Interviewer: What chemical problem does this site pose?

Designer: The target is the zinc-binding loop region of a homing endonuclease domain-containing protein from Crassostrea gigas. The site mixes hydrophobic side chains with charged ones and exposed backbone, so a binder has to cover greasy surface while accommodating the polar groups beside it. All structures and binding outcomes here come from computation, and none is measured.

Interviewer: The target sequence is: MEDFFEQLRLRILEKSEIQGGPGGCFVWKGATTAHGYGVLRVRWPEEGPKFERVHRAILMAQMRLTRSQFPGGNLEVSHLCHKKLCVNAAHLVLETHEVNQERNHCKAQGFCCRAHHPHCILPCN

The starting design, a 92-residue minibinder, is: MLLNILKKLMKKYKNEEARIELINNFVRADIQSLEHLTRFFYPKKVDKSEIEKLNSMAKKLVSYLKKGEKPKAIKLFKEIDKEIEKIYKKIR

Folding the sequences together gives this model.
């Protein structure tokens, strides 16, 4: 199981490139969905092959949680950097859909509102 | 094992500054993922000071890398990885 998560992480990061700029994004260079999110096929040990959003997959691999163990319901993986293709787990946060939508206000303004923790990776006032 | 993954990724980047950035991001990502895991699953089992210790070690690692002190950097990276594994064992 440990080797599975390690290989998944390596597979994702090998298809990604460091991009300059605030915080140092890792930009996925593989397949994307129509909405601009990274996607890859993951062969889960018990669940078999599933298509996963790459930013979810990298966080699962780093937290060492299988698909069935990963939080569902109202929790989702958000980009603090607001870059859909970023797979730098330091730029990813597990939070409610409501909080994720609140961060879109910061993205639209180009400034961190300081109301969300961790802060968005944007200039703060 | 994490060192081996990092060695493979470092082959993609010839620039020393980019390699240091990769190492820093790799370690920071591990620490942040552990903080998420403990916050959402095991908030009572991991003290704030344990995360602060990891962050301090990560800063020291970057310092060793910038100074070219490779044996110290490799040793400290292994210590960081071991400390992270100790926390995973506590919460699993």
């Amino acid at each position: 199981m440990e080797d599975f998560f390690e290989q998944l992480r390596l597979r994702i990061l090998e298809k990604s490139e460091i991009q300059g700029g605030p915080g140092g994004c890792f930009v996925w260079k593989g397949a994307t969905t129509a909405h601009g999110y990274g996607v890859l096929r993951v062969r889960w040990p018990e669940e078999g092959p599933k298509f996963e959003r790459v930013h979810r997959a990298i966080l699962m691999a780093q937290m060492r949680l299988t698909r069935s163990q990963f939080p569902g319901g109202n929790l989702e993986v958000s980009h603090l950097c607001h870059k859909k293709l970023c797979v730098n787990a330091a730029h990813l946060v597990l939070e409610t859909h409501e909080v994720n939508q609140e961060r879109n206000h910061c993205k639209a303004q180009g400034f961190c509102c300081r109301a969300h923790h961790p802060h968005c990776i944007l200039p703060c006032n | 094992m994490l060192l081996n993954i990092l060695k493979k990724l470092m082959k993609k980047y010839k620039n020393e500054e980019a390699r240091i950035e990769l190492i820093n991001n790799f370690v920071r990502a591990d620490i942040q993922s552990l903080e998420h895991l403990t916050r959402f699953f095991y908030p009572k089992k991991v003290d704030k000071s344990e995360i602060e210790k990891l962050n301090s070690m990560a800063k020291k690692l970057v310092s060793y890398l910038k100074k070219g002190e490779k044996p110290k950097a490799i040793k400290l990276f292994k210590e960081i990885d071991k400390e992270i594994e100790k926390i995973y064992k506590k919460i699993r």

How do they meet?

Designer: The binder's first helix lies against target L10, L13 and E14. Its second runs from target I18 and F26 past Q62 to L94, and its fourth sits by target R64. This design is our initial reference, and a variant that scores above the reference replaces it.

Interviewer: The first round is H36Q, in the binder's second helix. What happens?

Designer: Predicted affinity rises sharply. Histidine rests against target V93, while glutamine keeps that contact and adds a hydrogen bond to the backbone of target L94. Its flexible amide is probably better placed to meet the edge of that strand. H36Q enters the reference.

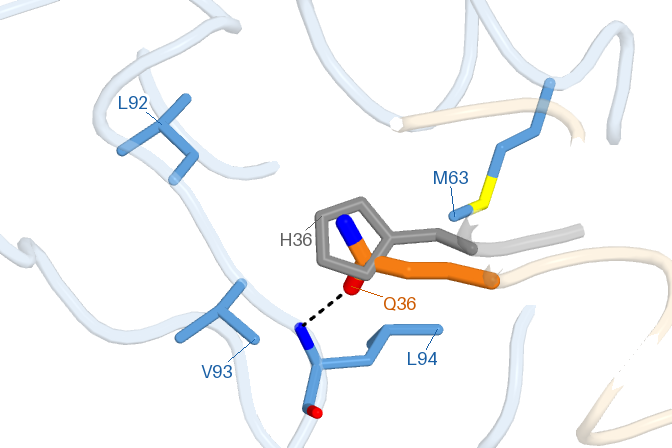
H36Q beside target M63, L92, V93 and L94, with the old side chain gray, the new one orange and target residues blue. Only one of the repeated predictions is pictured each time, with dashes for its possible hydrogen bonds; some don't hold up in repeat predictions, and the text doesn't count them.

Interviewer: What about N4D/Y88V, in the first and fourth helices?

Designer: The pair scores below the reference. Binder N4 hydrogen-bonds to target E6, whereas aspartate, which shares the glutamate's charge, makes no lasting contact. Y88 lies against target R64 and bonds to the backbone of Q62, and the short valine does neither. Either loss could be responsible, and we keep neither substitution.

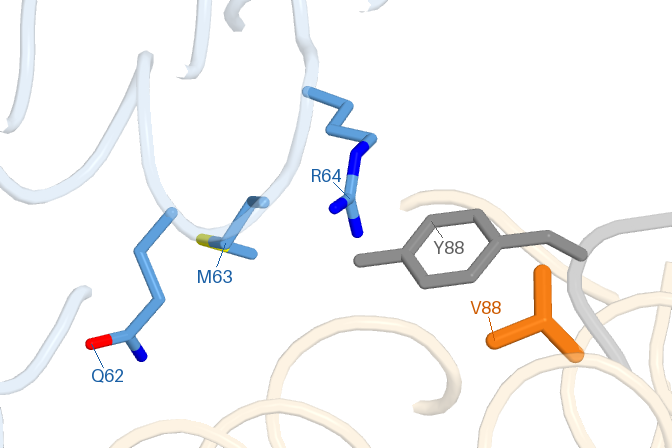
Y88V with target Q62, M63 and R64.

Interviewer: And K8L/A29I?

Designer: That is expected to reduce affinity, so it is dropped. Leucine in the first helix keeps lysine's contact with target L10 and adds E14. Isoleucine in the second adds target F26 and Q62 to alanine's A89 and A90. Elsewhere, though, binder L9 loses target L13, and binder Q32 loses its bond to the backbone of A90. The added bulk may disturb neighboring contacts.

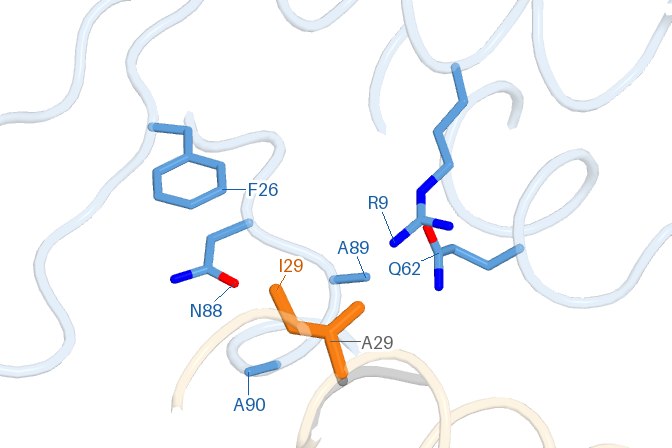
A29I among target R9, F26, Q62, N88, A89 and A90.

Interviewer: How does F41I/Y88W fare?

Designer: It is expected to be a weaker binder. Isoleucine, in the second helix, retains phenylalanine's contact with target P71 and adds L65. Tryptophan covers target M63 and R64 but lacks tyrosine's bond to the Q62 backbone. Binder N4 and F26 also lose contacts. The cost can't be assigned to either substitution, and the reference stands.

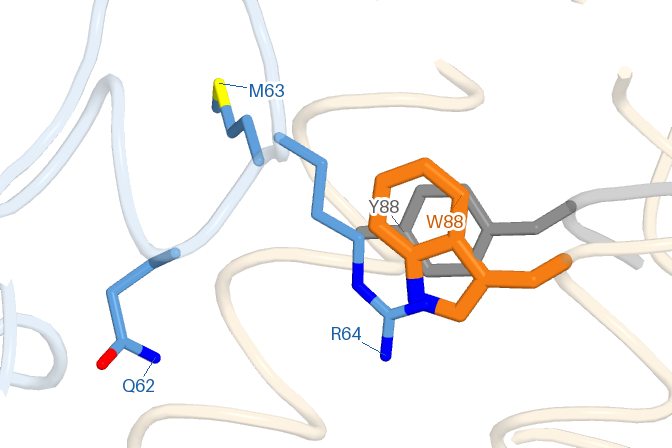
Y88W with target Q62, M63 and R64.

Interviewer: What does R28M/L37F do in the second helix?

Designer: Predicted affinity falls, and the pair is set aside. Position 28 only grazes target A90 with either side chain, and phenylalanine at 37 meets target M63 and L65 just as leucine does. These local contacts don't explain the drop, although binder N4, I5 and F26 each give up a contact farther away.

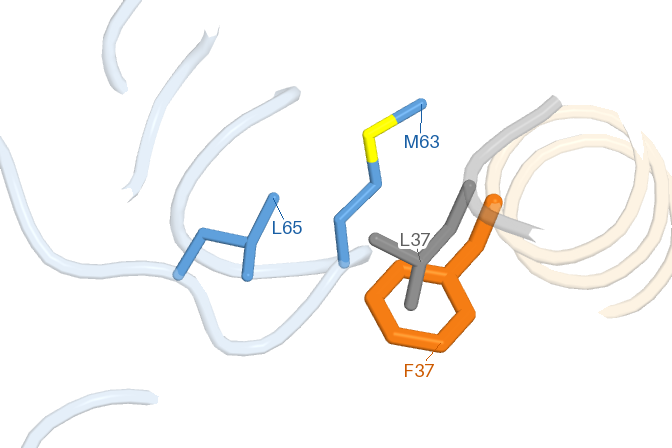
L37F against target M63 and L65.

Interviewer: What comes of F40I/Y88F?

Designer: It scores above the reference, and both substitutions are carried forward. In the second helix, isoleucine keeps target L94 but lets go of L75. Phenylalanine at 88 trades the Q62 backbone bond for contact with target M63, while staying on R64. A nonpolar ring plausibly suits methionine and the arginine's aliphatic stem. But tryptophan reaches the same residues in a pair that scores lower, so those contacts alone can't claim the gain.

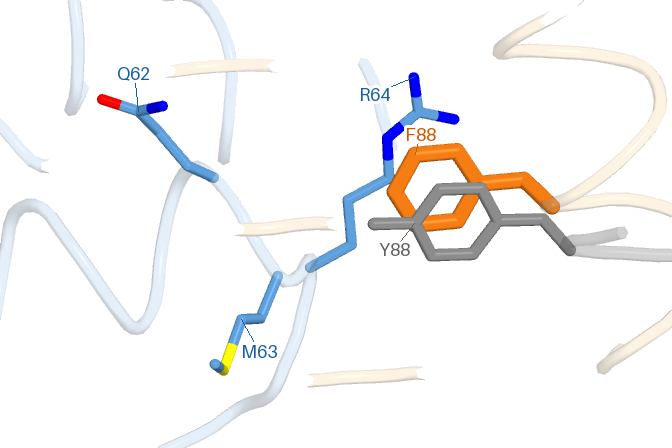
Y88F with target Q62, M63 and R64.

Interviewer: What about K12L, in the first helix?

Designer: Predicted affinity is essentially unchanged. Lysine donates hydrogen bonds to the backbone of target E14 and S16, whereas leucine simply leans on E14. Those bonds may be worth little, perhaps because water can supply them equally well. K12 stays.

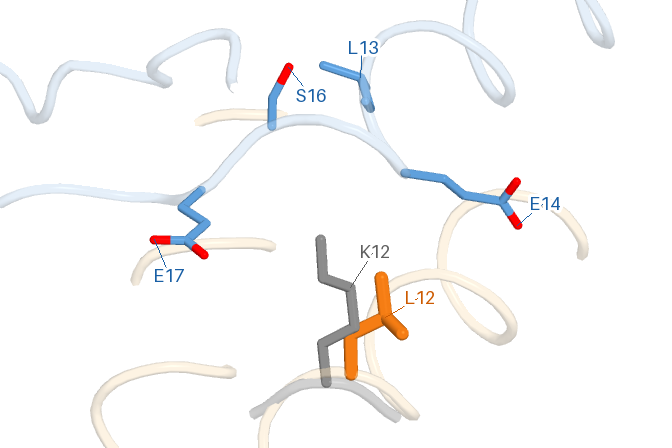
K12L near target L13, E14, S16 and E17.

Interviewer: And D30E, in the second helix?

Designer: It scores level with the reference, which keeps D30. The longer glutamate preserves aspartate's salt bridge to target R9 but loses its hydrogen bond to Q62. The charge pairing may matter more than the exact reach.

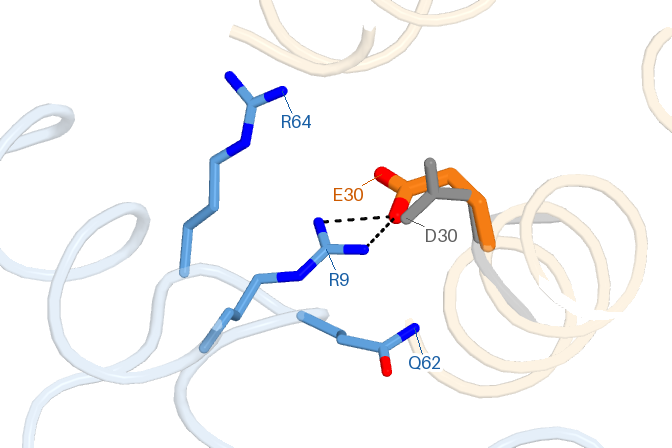
D30E with target R9, Q62 and R64.

Interviewer: In the same helix, what does E21K/S33H give?

Designer: No appreciable change in predicted affinity, so it isn't adopted. Glutamate at 21 only skims target I18, Q19 and G24, while lysine settles on P22. Serine at 33 bonds to target Q62; histidine instead contacts L59, Q62, M63 and A89 and bonds to the backbone of A89 and L92. Meanwhile binder Q36 loses its own bond to L92, and binder L22 and Q32 lose packing, so gains and losses may cancel.

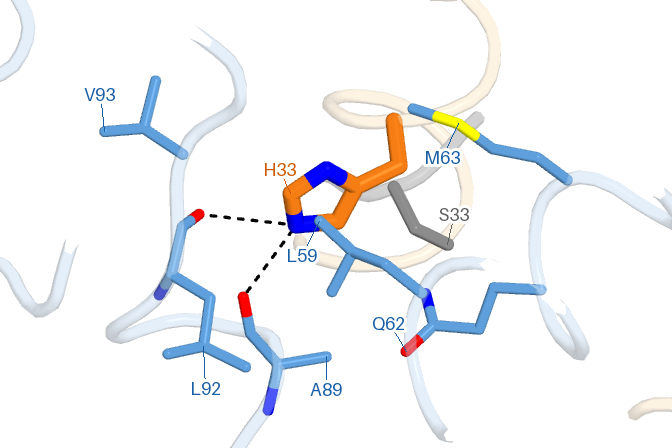
S33H among target L59, Q62, M63, A89, L92 and V93.

Interviewer: How about A29L?

Designer: Predicted affinity falls steeply, and A29 stays. Alanine sits against target A89, with its backbone hydrogen-bonded to Q62. Leucine touches target N88 and A89, but that bond disappears. Taken with the isoleucine variant, this suggests that the helix needs a small side chain here to lie close.

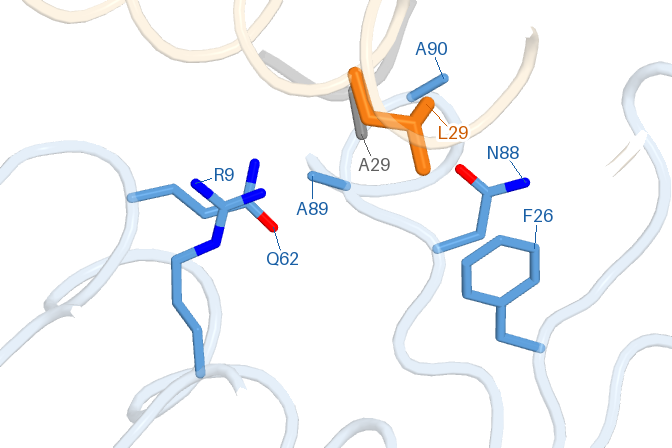
A29L among target R9, F26, Q62, N88, A89 and A90.

Interviewer: What of K12Y/Y13W, where the first helix runs into a loop?

Designer: It scores about the same as the reference and isn't kept. Tyrosine at 12 loses lysine's backbone bonds and finds no stable partner. Tryptophan at 13 still covers target I18, without the old tyrosine's bond to its backbone. Hydrogen bonds along this edge again look dispensable.

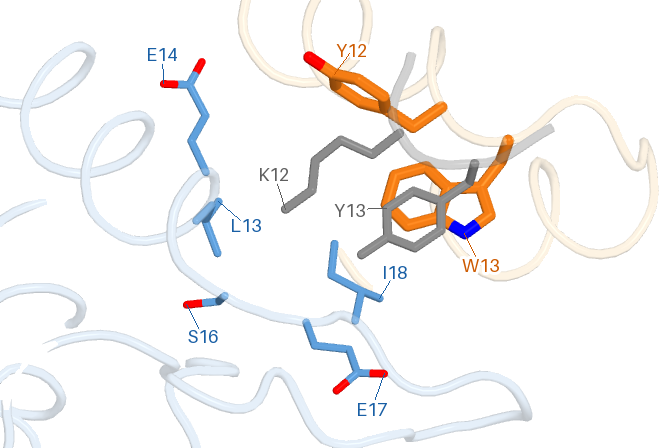
K12Y and Y13W near target L13, E14, S16, E17 and I18.

Interviewer: And F26Y/F88V?

Designer: That is expected to be a much weaker binder, so the reference holds. Tyrosine in the second helix still lies on target R9 and L13, but the backbone bond from position 26 to R9 is gone. Valine at 88 touches target R64 and loses M63. An awkwardly buried hydroxyl, the missing ring at 88, or both could be responsible.

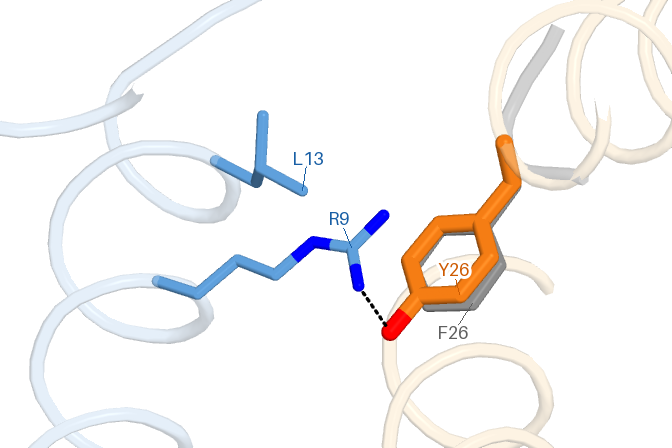
F26Y against target R9 and L13.

Interviewer: What happens with E21T/R28D?

Designer: The pair is expected to enhance affinity and joins the reference. Where glutamate hardly makes contact, the compact threonine nestles against target I18 and G21. Aspartate at 28, like arginine, only brushes target A90. Binder N25 also gains contact with target F26, and Q36 with M63. Threonine's fit is a plausible cause, but the charge changes may contribute too.

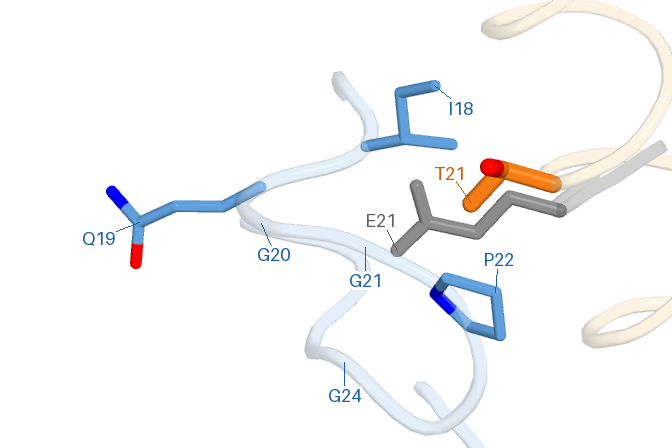
E21T beside target I18, Q19, G20, G21, P22 and G24.

Interviewer: What does K12R do?

Designer: Predicted affinity holds steady, and lysine remains. In this reference it bonds to the backbone of target L13, E14 and S16. Arginine, also a positively charged donor, does the same and leans on E14 without evident benefit.

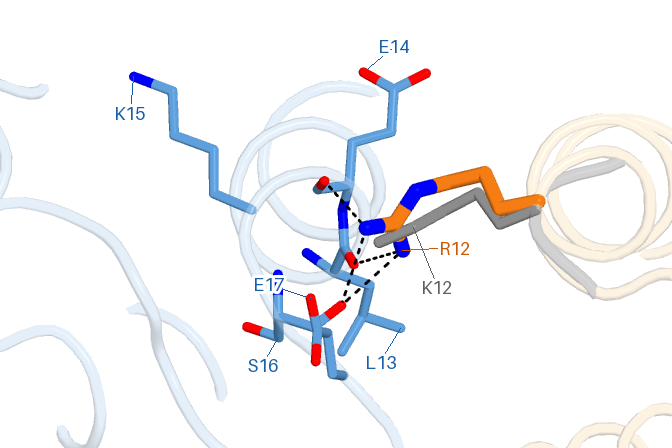
K12R near target L13, E14, K15, S16 and E17.

Interviewer: How does K12P/F41D compare?

Designer: It scores far below the reference and is discarded. Proline loses lysine's backbone bonds, aspartate loses phenylalanine's contacts with target P71 and L94, and the binder shifts on the target. Leucine and tyrosine also forgo the bonds at 12, so likelier causes are proline distorting the helix or a charge facing a hydrophobic patch.

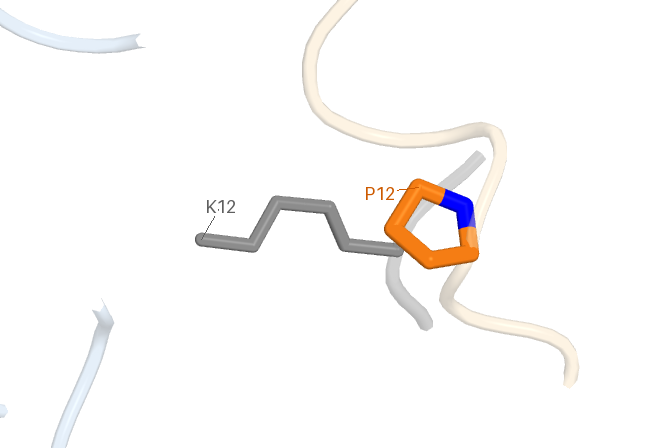
K12P with the old binder laid onto the new pose, and no target residue near enough to draw.

Interviewer: And F41P alone?

Designer: It is expected to reduce affinity greatly, so F41 stays. The contacts with target P71 and L94 vanish, and proline makes no lasting replacement. It also lacks the backbone hydrogen that a helix uses, so it may unsettle this end of the second helix.

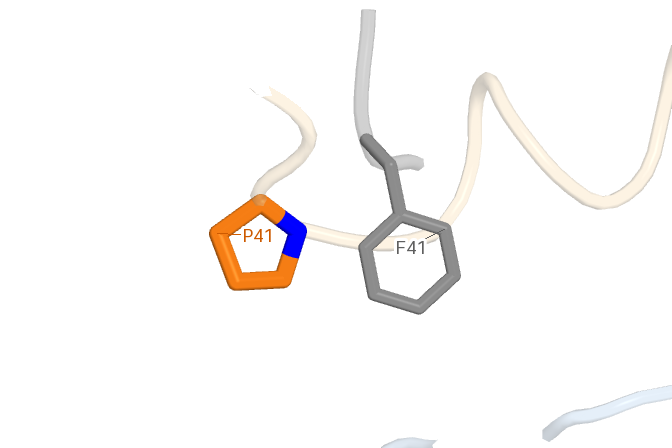
F41P with the old binder laid onto the new pose, and no target residue near enough to draw.

Interviewer: What about F41V?

Designer: It scores on a par with the reference, which is retained. Valine keeps target P71 and exchanges L94 for L65. This suggests that the patch needs hydrophobic contact but not necessarily a ring. Isoleucine makes the same contacts, so its earlier lower score may owe something to the accompanying Y88W.

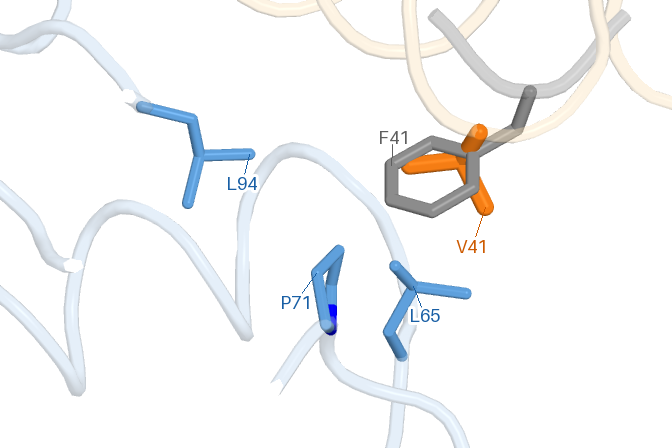
F41V with target L65, P71 and L94.

Interviewer: Which design is best overall?

Designer: The one carrying E21T/R28D/H36Q/F40I/Y88F. It is expected to be a much stronger binder than the start, and its interface is modelled with confidence.

Its sequence is: MLLNILKKLMKKYKNEEARITLINNFVDADIQSLEQLTRIFYPKKVDKSEIEKLNSMAKKLVSYLKKGEKPKAIKLFKEIDKEIEKIFKKIR

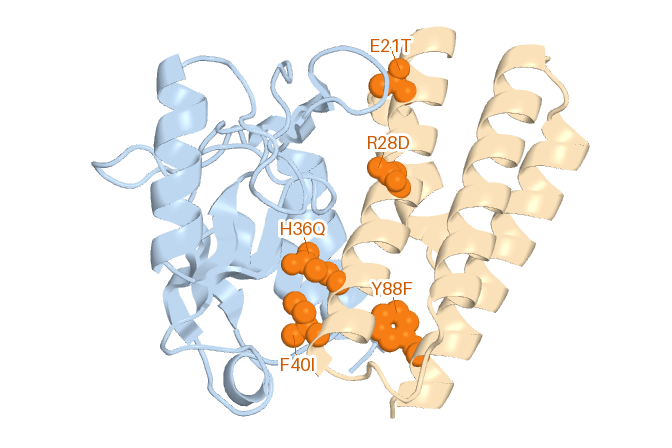
The final complex, with the target pale blue, the binder pale orange and side chains that differ from the start as orange spheres.

Interviewer: So what does this target want from a binder?

Designer: The predictions favor a second helix that lies close along the target. The clearest preferences are glutamine at binder position 36, bonding to the backbone of target L92 and L94, and a small alanine at 29. An acid at 30 pairs with target R9, and a hydrophobic side chain at 41 covers target P71. The first helix adds packing on target L10 and L13 through I5 and L9, while position 12 tolerates varied side chains.

With less certainty, because they change only in pairs, the predictions favor phenylalanine at binder position 26 on target R9 and L13, leucine at 37 on M63 and L65, isoleucine at 40 on L94, and phenylalanine at 88 on M63 and R64. The same caution applies to threonine at 21 with aspartate at 28.

They argue against bulk at 29 and proline at 41, and more tentatively against proline at 12, aspartate at 41 and valine at 88. Extra contacts alone are no guarantee of higher predicted affinity.